Q: The target is superoxide dismutase, with this sequence: MKRVYNMAKDLYKLPPLKYGYADLEPYISEEQLRIHHDKHHQGYVNNTNALLEMMDKARKEDTDFDYKATAKALSFNLSGHVLHDFFWWEMTPASNASKEPVGEFAEAIKEDFGSFERFKKEFSKVASSVEGSGWAALTFCKGTKRLGIVQIEKHNVNLVPDFPIIMDLDVWEHAYYIDYKNDRGKFIEGFWNIIDWEELDKYFKKIQK

The starting minibinder is: GKTINEIVDEAFDELIRRVEKKGDKFKVRLVRELKEKMEYALPLDTEEDVEKTAEQFFSLEDLEKEFKKIFKRLLKKNQ

This is the structural model for those sequences.
Amino acid sequence: MKRVYNMAKDLYKLPPLKYGYADLEPYISEEQLRIHHDKHHQGYVNNTNALLEMMDKARKEDTDFDYKATAKALSFNLSGHVLHDFFWWEMTPASNASKEPVGEFAEAIKEDFGSFERFKKEFSKVASSVEGSGWAALTFCKGTKRLGIVQIEKHNVNLVPDFPIIMDLDVWEHAYYIDYKNDRGKFIEGFWNIIDWEELDKYFKKIQK
Amino acid sequence: GKTINEIVDEAFDELIRRVEKKGDKFKVRLVRELKEKMEYALPLDTEEDVEKTAEQFFSLEDLEKEFKKIFKRLLKKNQ
């Protein structure tokens, strides 16, 4: 059966935060979070949607576009959206945050890294050593049941295909410059106080199945 | 004449030079990441496209204003 092309599928949206814009203080300021969420993340959503709409129009009209540039831009902007969406979701106000990982996720961290302290050290060093624009990410291999820490360059380079990301930390300059200027290390230190370990444990259990 | 994207590249190069002259290494890195974001933006066909994209991605208003001034000057020079 040959299908006629149509553009019935939904476009992307900027998801709302699950907390108030000041609720991650003192570790992420209201100003930083408003700009990061409302301007930067919204920009990735807008660019993704504009690319999708441009491609849909070209398919309907059977016209050309810059295929290489568009494919690269789509990967960058869509990954930017996805990574930021997860970043907001994995965080919670410090007053609600457990001090350490919990549940099955905590046990997996101990098994793979030896201790939470060793995991924290490794993840922090990976995050601090990102060259230029990127992320540190904790990934999971379903086949071997291994946790792994990787760097993501930009939003879309060095990703391991089909490995769920359990936790990501944005270390682009835009993620911390308003609050911390050049001190990425202080930003990383603060991050450990606002991780929603309960939600990450729920997610970890889900991806096991 | 030069394309919009070539003019955007020139505007970022000029902004980087100005920030480097002031010795602000941290702002240089921020401007470079903004240039990277603009590289992956939509096809930038018009002045309006460039300005909207800059408004979305600049964190610092002083840098955004300076970029827009440089871009507008270079755009007029190439018309």
């Amino acid at each position: 059966m040959k299908r006629v092309y149509n553009m019935a599928k939904d476009l992307y949206k900027l998801p709302p935060l699950k907390y108030g814009y000041a609720d991650l203080e003192p570790y992420i300021s209201e100003e930083q979070l408003r700009i990061h969420h409302d301007k930067h993340h919204q920009g990735y959503v807008n660019n993704t949607n504009a690319l999708l709409e441009m491609m849909d129009k070209a398919r309907k009209e059977d016209t050309d576009f810059d295929y290489k540039a568009t494919a690269k831009a789509l990967s960058f902007n869509l990954s930017g959206h996805v990574l930021h969406d997860f970043f907001w979701w994995e965080m919670t106000p410090a007053s609600n945050a457990s001090k350490e990982p919990v549940g099955e996720f905590a046990e997996a961290i101990k098994e793979d890294f030896g201790s939470f302290e060793r995991f924290k050290k490794e993840f922090s060093k990976v995050a601090s050593s990102v060259e230029g624009s990127g992320w540190a990410a904790l990934t999971f291999c379903k086949g071997t049941k291994r946790l792994g820490i990787v760097q993501i360059e930009k939003h879309n380079v060095n990703l391991v295909p089909d490995f769920p990301i359990i936790m990501d930390l944005d270390v682009w300059e835009h993620a911390y410059y308003i609050d911390y200027k050049n001190d990425r290390g202080k930003f990383i230190e603060g991050f450990w106080n606002i991780i929603d370990w309960e939600e990450l444990d729920k997610y970890f259990k889900k991806i096991q199945k | 004449g030069k394309t919009i994207n070539e003019i955007v590249d020139e505007a970022f190069d000029e902004l980087i030079r100005r920030v480097e002259k002031k010795g602000d290494k941290f702002k240089v890195r921020l401007v470079r990441e903004l240039k990277e974001k603009m590289e992956y933006a939509l096809p930038l066909d018009t002045e309006e496209d460039v300005e909207k994209t800059a408004e979305q991605f600049f964190s610092l208003e002083d840098l955004e204003k300076e970029f827009k001034k440089i871009f507008k000057r270079l755009l007029k020079k190439n018309q």

A: All structures here are predicted, and the effect of each substitution is inferred from computation, not measured.

Q: What does K27R/R29F do to the binder? In its second helix, K27 grazes target Y177, and R29 forms a salt bridge with target E173.

A: The pair is computed to be unfavorable, and the binder can no longer be placed reliably. Phenylalanine cannot pair with a carboxylate, so the missing salt bridge is a plausible cause, though K27R may contribute.

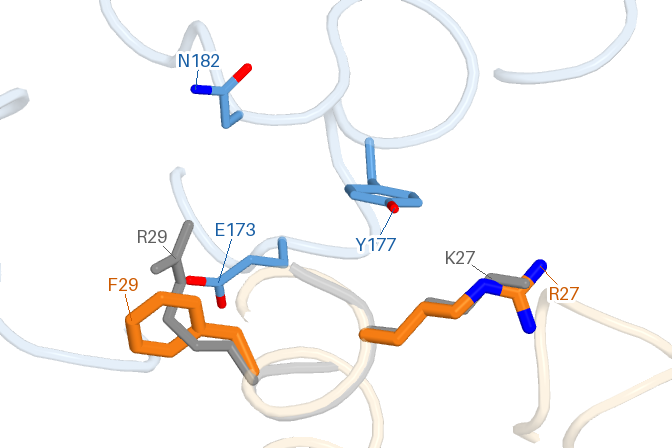
R29F and K27R near target E173, Y177 and N182, with old side chains in gray, new ones in orange and target residues in blue. In every panel, a dashed line is a polar contact in that particular model; the text goes by what most predictions agree on, which may be fewer bonds.

Q: And F26L/L42F? F26 rests against target Y177 and N182, while L42, in the loop after the second helix, touches target A50 and L51.

A: This scores far above the start and becomes the working design. L26 keeps both neighbors and adds target K181, while F42 extends to target M54. The ring probably covers that nonpolar patch more fully, but either substitution could supply the gain.

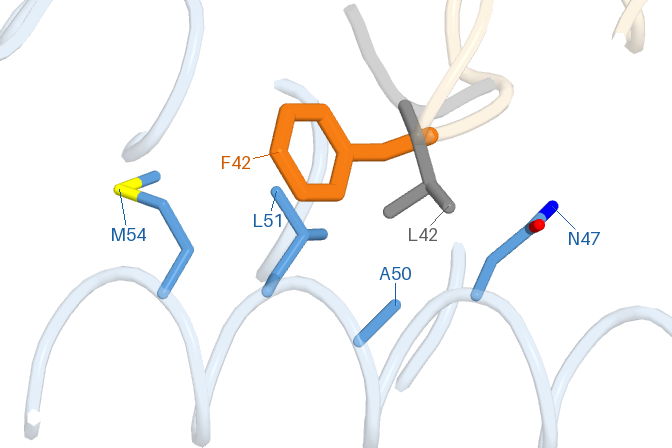
L42F beside target N47, A50, L51 and M54.

Q: What about Y40F/F42I? Y40 lies against target K72, A73 and F76 and hydrogen-bonds to K154; F42 covers target A50, L51 and M54.

A: They are predicted to destabilize the complex greatly. Without the hydroxyl, F40 loses the bond to K154, and it also leaves A73. I42 reaches only L51, and binder Q56 loses its bond to target N46. Both polar anchoring and nonpolar coverage seem to suffer.

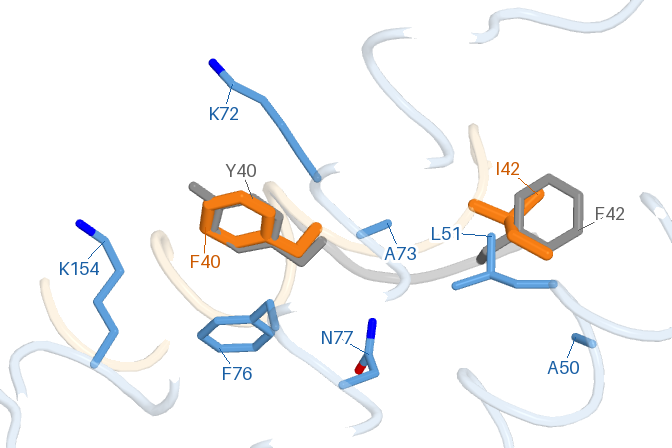
Y40F and F42I among target A50, L51, K72, A73, F76, N77 and K154.

Q: How does D24E/F57L fare? Loop residue D24 skims target Y177, and F57, in the third helix, nestles against target H40, G43 and Y44.

A: It scores below the working design. E24 has no lasting contact, and L57 makes only a backbone hydrogen bond to H40. Leucine probably cannot fill the space that the flat ring occupies.

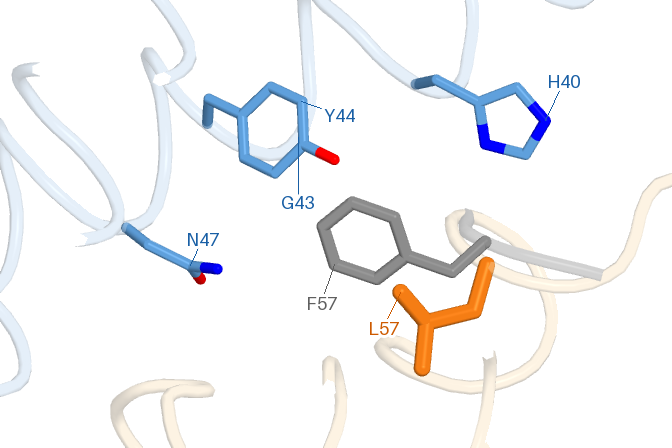
F57L beside target H40, G43, Y44 and N47.

Q: Suppose the substitutions are E55N/F57L. F57 has those same neighbors, and the backbone of E55 bonds to target K39.

A: The result is computed to be unfavorable. N55 keeps the backbone bond, but L57 again gives up the ring's packing, and binder Q56 loses its bonds to target K39 and N46 while gaining one to G43. Two setbacks sharing F57L suggest that the ring matters.

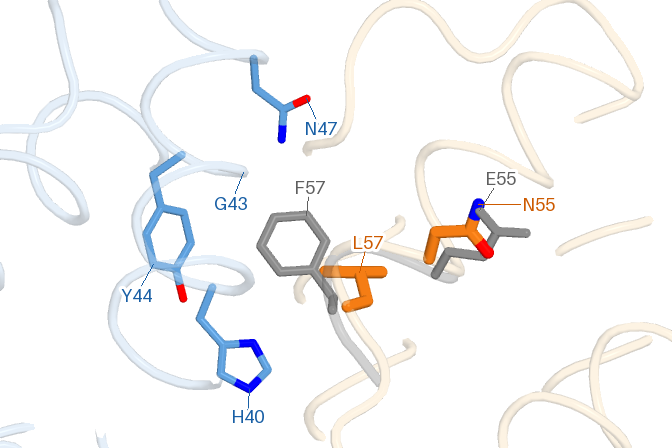
F57L and E55N near target H40, G43, Y44 and N47.

Q: What happens with E36N/Q56E? E36 hydrogen-bonds to target S133 and forms a salt bridge with K154. Q56 bonds to target N46 and the backbone of K39.

A: The design falls far below the working design, with no dependable binding arrangement. Asparagine is shorter and uncharged, while glutamate lacks the amide hydrogens to donate to a backbone carbonyl, so both sites may be weakened.

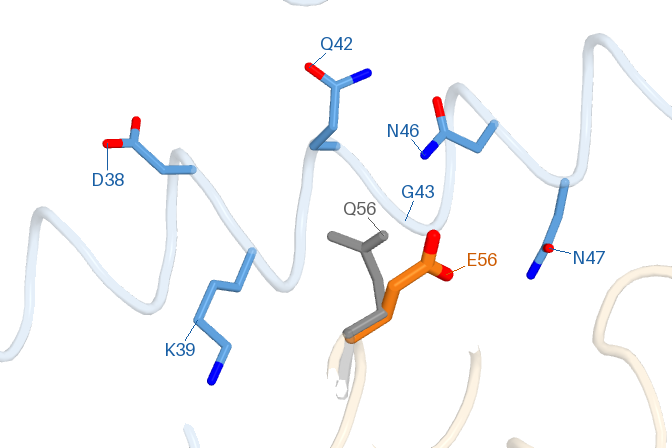
Q56E overlaid on the earlier design's pose, near target K39, G43 and N46.

Q: And E33K/Y40F? E33 sits against target W172 and E173, bonding to the H174 side chain and the backbone of E173 and H174. Y40 bonds to target K154.

A: Strong destabilization is predicted, and the binder's position becomes uncertain. Lysine cannot accept hydrogen bonds as glutamate does, and F40 lacks the hydroxyl; either could be responsible.

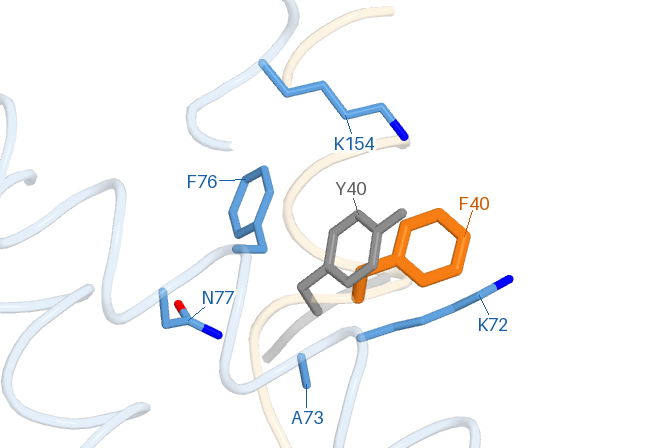
Y40F overlaid on the earlier design's pose, among target K72, A73, F76, N77 and K154.

Q: What of E33Y/K37H? E33 holds that same network, and K37, a helical turn away, touches target W172 and bonds to target H40 and H174.

A: This is computed to be highly unfavorable, leaving no trustworthy model of the complex. A bulky tyrosine probably cannot reproduce the carboxylate's bonds, though the histidine's share is unknown.

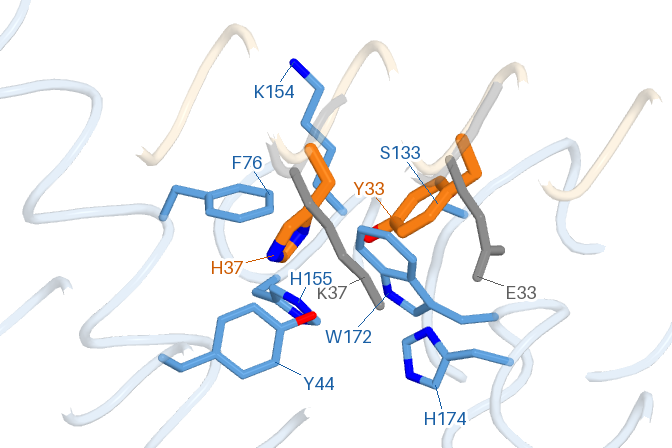
E33Y and K37H overlaid on the earlier design's pose, near target S133, W172 and H174.

Q: How about Q56N/L60F? Q56 contacts target K39, G43 and N46, and loop residue L60 leans on target Y177.

A: The pair scores below the working design. N56 keeps both hydrogen bonds and adds a backbone one to target H40, while F60 also reaches target I178. Elsewhere, binder F42 loses A50 and M54, and L26 loses K181, so local gains may come at the cost of the overall fit.

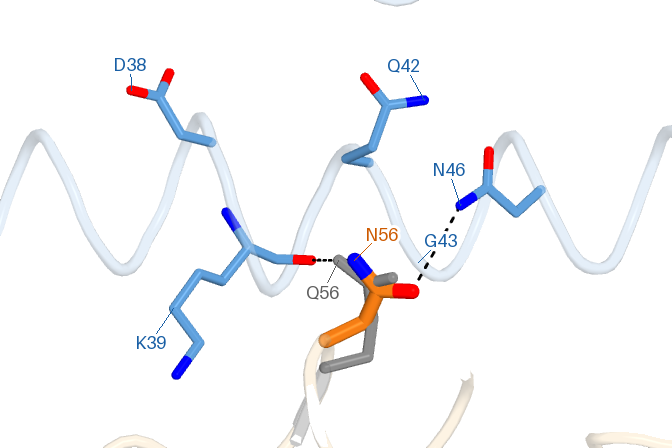
Q56N beside target D38, K39, Q42, G43 and N46.

Q: What does L26P/K37M do? L26 touches target Y177, K181 and N182; K37 lies against target W172 and bonds to H40 and H174.

A: It is predicted to stabilize the complex and becomes the working design. P26 retains Y177 and N182, and M37 trades the hydrogen bonds for packing against W172 and H174. Binder L30 gains H174, and F57 adds a backbone bond to H40. Methionine may suit these aromatic surroundings better than a charge, and proline is often tolerated near a helix's start, but their effects cannot be separated.

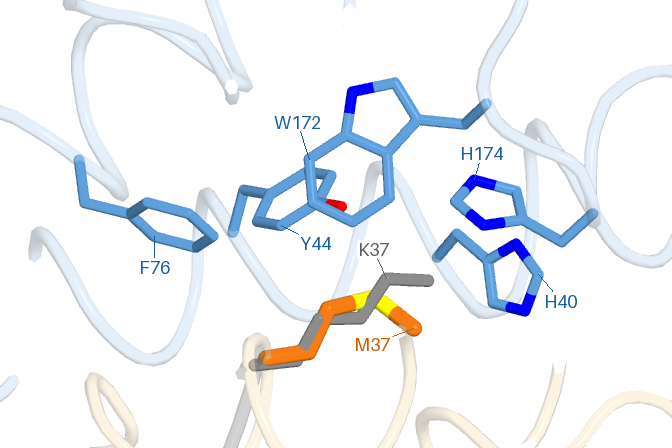
K37M among target H40, Y44, F76, W172 and H174.

Q: And R29Q/Q56E? R29 pairs with target E173, while Q56 touches target K39 and G43 and bonds to N46.

A: The computed effect is unfavorable. Q29 still touches E173 but forms no salt bridge, and E56 keeps only the bond to N46. A new bond from binder D24 to target Y177 apparently does not compensate.

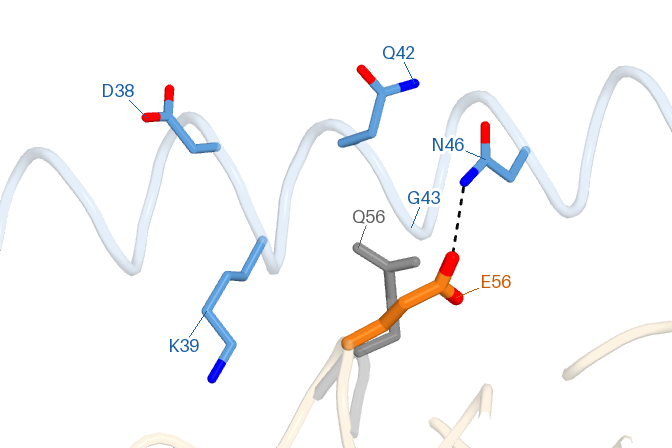
Q56E beside target D38, K39, Q42, G43 and N46.

Q: What about A41S/F42Y? A41 just brushes target N47, and F42 spans target A50, L51 and M54.

A: It scores about level with the working design, which stays as it is. S41 and the backbone of Y42 both bond to N47, and the ring keeps its neighbors. The new bonds may merely replace bonds to water.

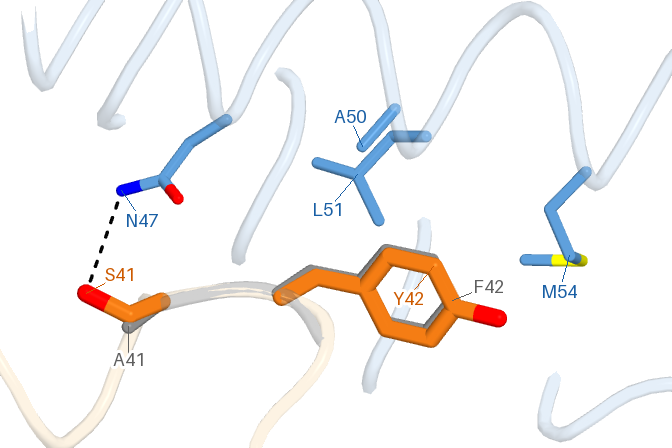
F42Y and A41S beside target N47, A50, L51 and M54.

Q: How does L30I/E33Q fare? L30 lies against target E173, H174 and Y177, next to E33's bonds with E173 and H174.

A: A large destabilization is predicted, with no reliable placement of the binder. Glutamine has nearly glutamate's shape, hinting that the charge matters, although isoleucine's branching could also disturb the fit.

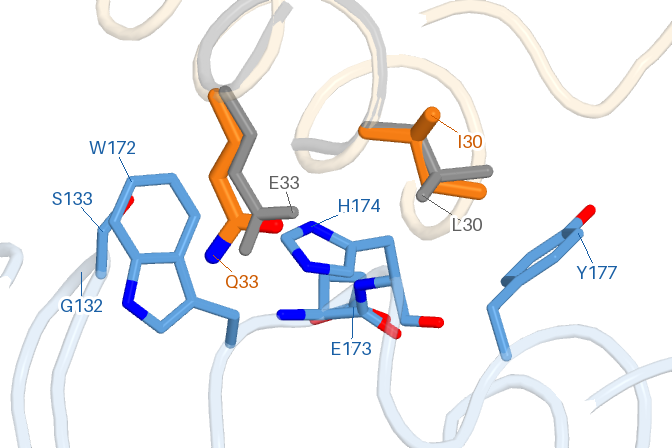
E33Q and L30I overlaid on the earlier design's pose, near target W172, E173, H174 and Y177.

Q: And E33V/E55Q? E33 bonds to target E173 and H174; E55 meets target K39 through its backbone.

A: This scores far below the working design, and how it would dock is unclear. Glutamine can still offer a backbone bond, whereas valine's side chain makes no hydrogen bonds, so E33V is the likelier cause.

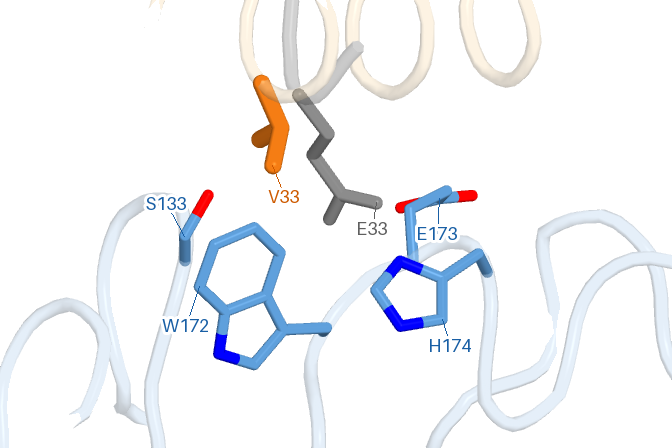
E33V overlaid on the earlier design's pose, near target S133, W172, E173 and H174.

Q: What happens with E36Q/F42L? E36 engages target S133 and K154, and F42 covers target A50, L51 and M54.

A: The combination is computed to be very unfavorable. Q36 still touches K154 but loses the salt bridge and the bond to S133, and binder Y40 stops bonding to K154. L42 gains N47 but loses M54. Both the charge and the ring's reach are probably missed.

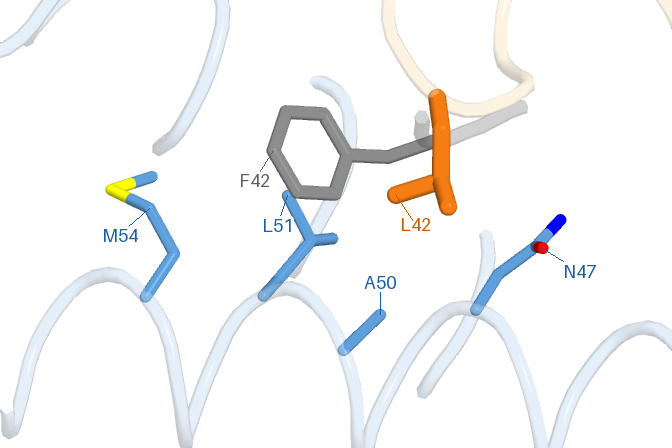
F42L beside target N47, A50, L51 and M54.

Q: And R29F/L60R? R29 forms its salt bridge with target E173, and L60 rests on target Y177.

A: They are predicted to destabilize the complex severely. Both new residues keep those neighbors, but the salt bridge disappears, as does binder S59's bond to target H40. Losing the charge pair probably hurts, and arginine may suit Y177 less well than leucine.

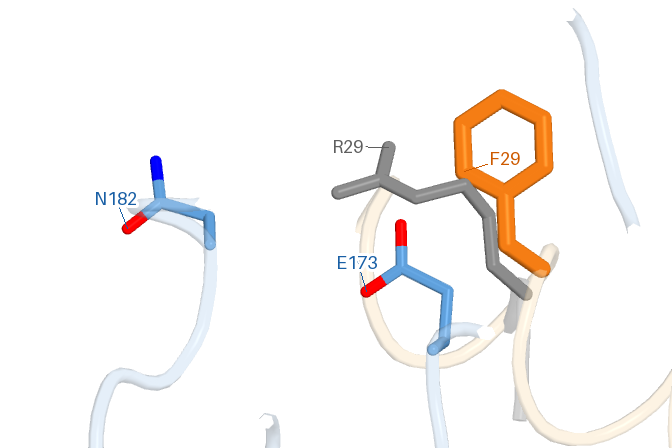
R29F beside target E173 and N182.

Q: Which design comes out highest overall?

A: The one carrying F26P/K37M/L42F, which scores far above the start and has a confidently predicted interface: GKTINEIVDEAFDELIRRVEKKGDKPKVRLVRELKEMMEYAFPLDTEEDVEKTAEQFFSLEDLEKEFKKIFKRLLKKNQ

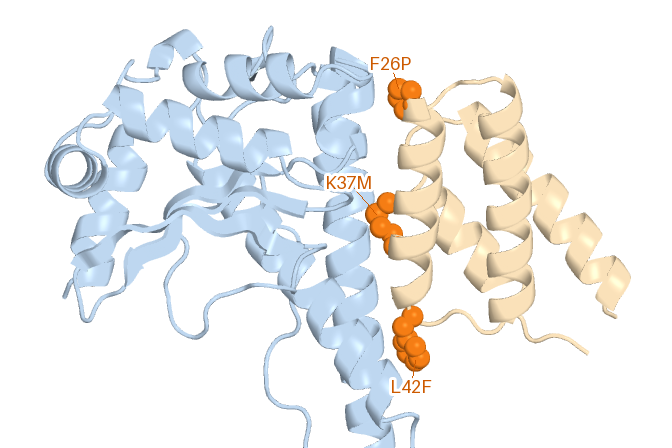
The whole final complex, with the target in pale blue, the binder in pale orange and side chains that differ from the start as orange spheres.

Q: What does this target want from a binder?

A: Substitutions come in pairs, so each preference is an inference. The predictions favor three charged anchors on the binder's second helix: R29 for target E173, E33 for target H174 and the adjacent backbone, and E36 for target S133 and K154. Every design replacing E33 or E36 scores far lower, even with glutamine.

They also favor aromatic rings: Y40 against target F76 with its hydroxyl bonding to K154, phenylalanine or tyrosine at 42 over target A50, L51 and M54, and F57 against target H40, G43 and Y44. Nonpolar P26, L30 and L60 surround target Y177, M37 suits target W172 and H174, and Q56 links target K39 and N46.

The predictions argue against neutralizing the anchors, swapping the rings at 42 or 57 for aliphatic side chains, and making 56 acidic. Extra contacts alone do not ensure stronger predicted binding.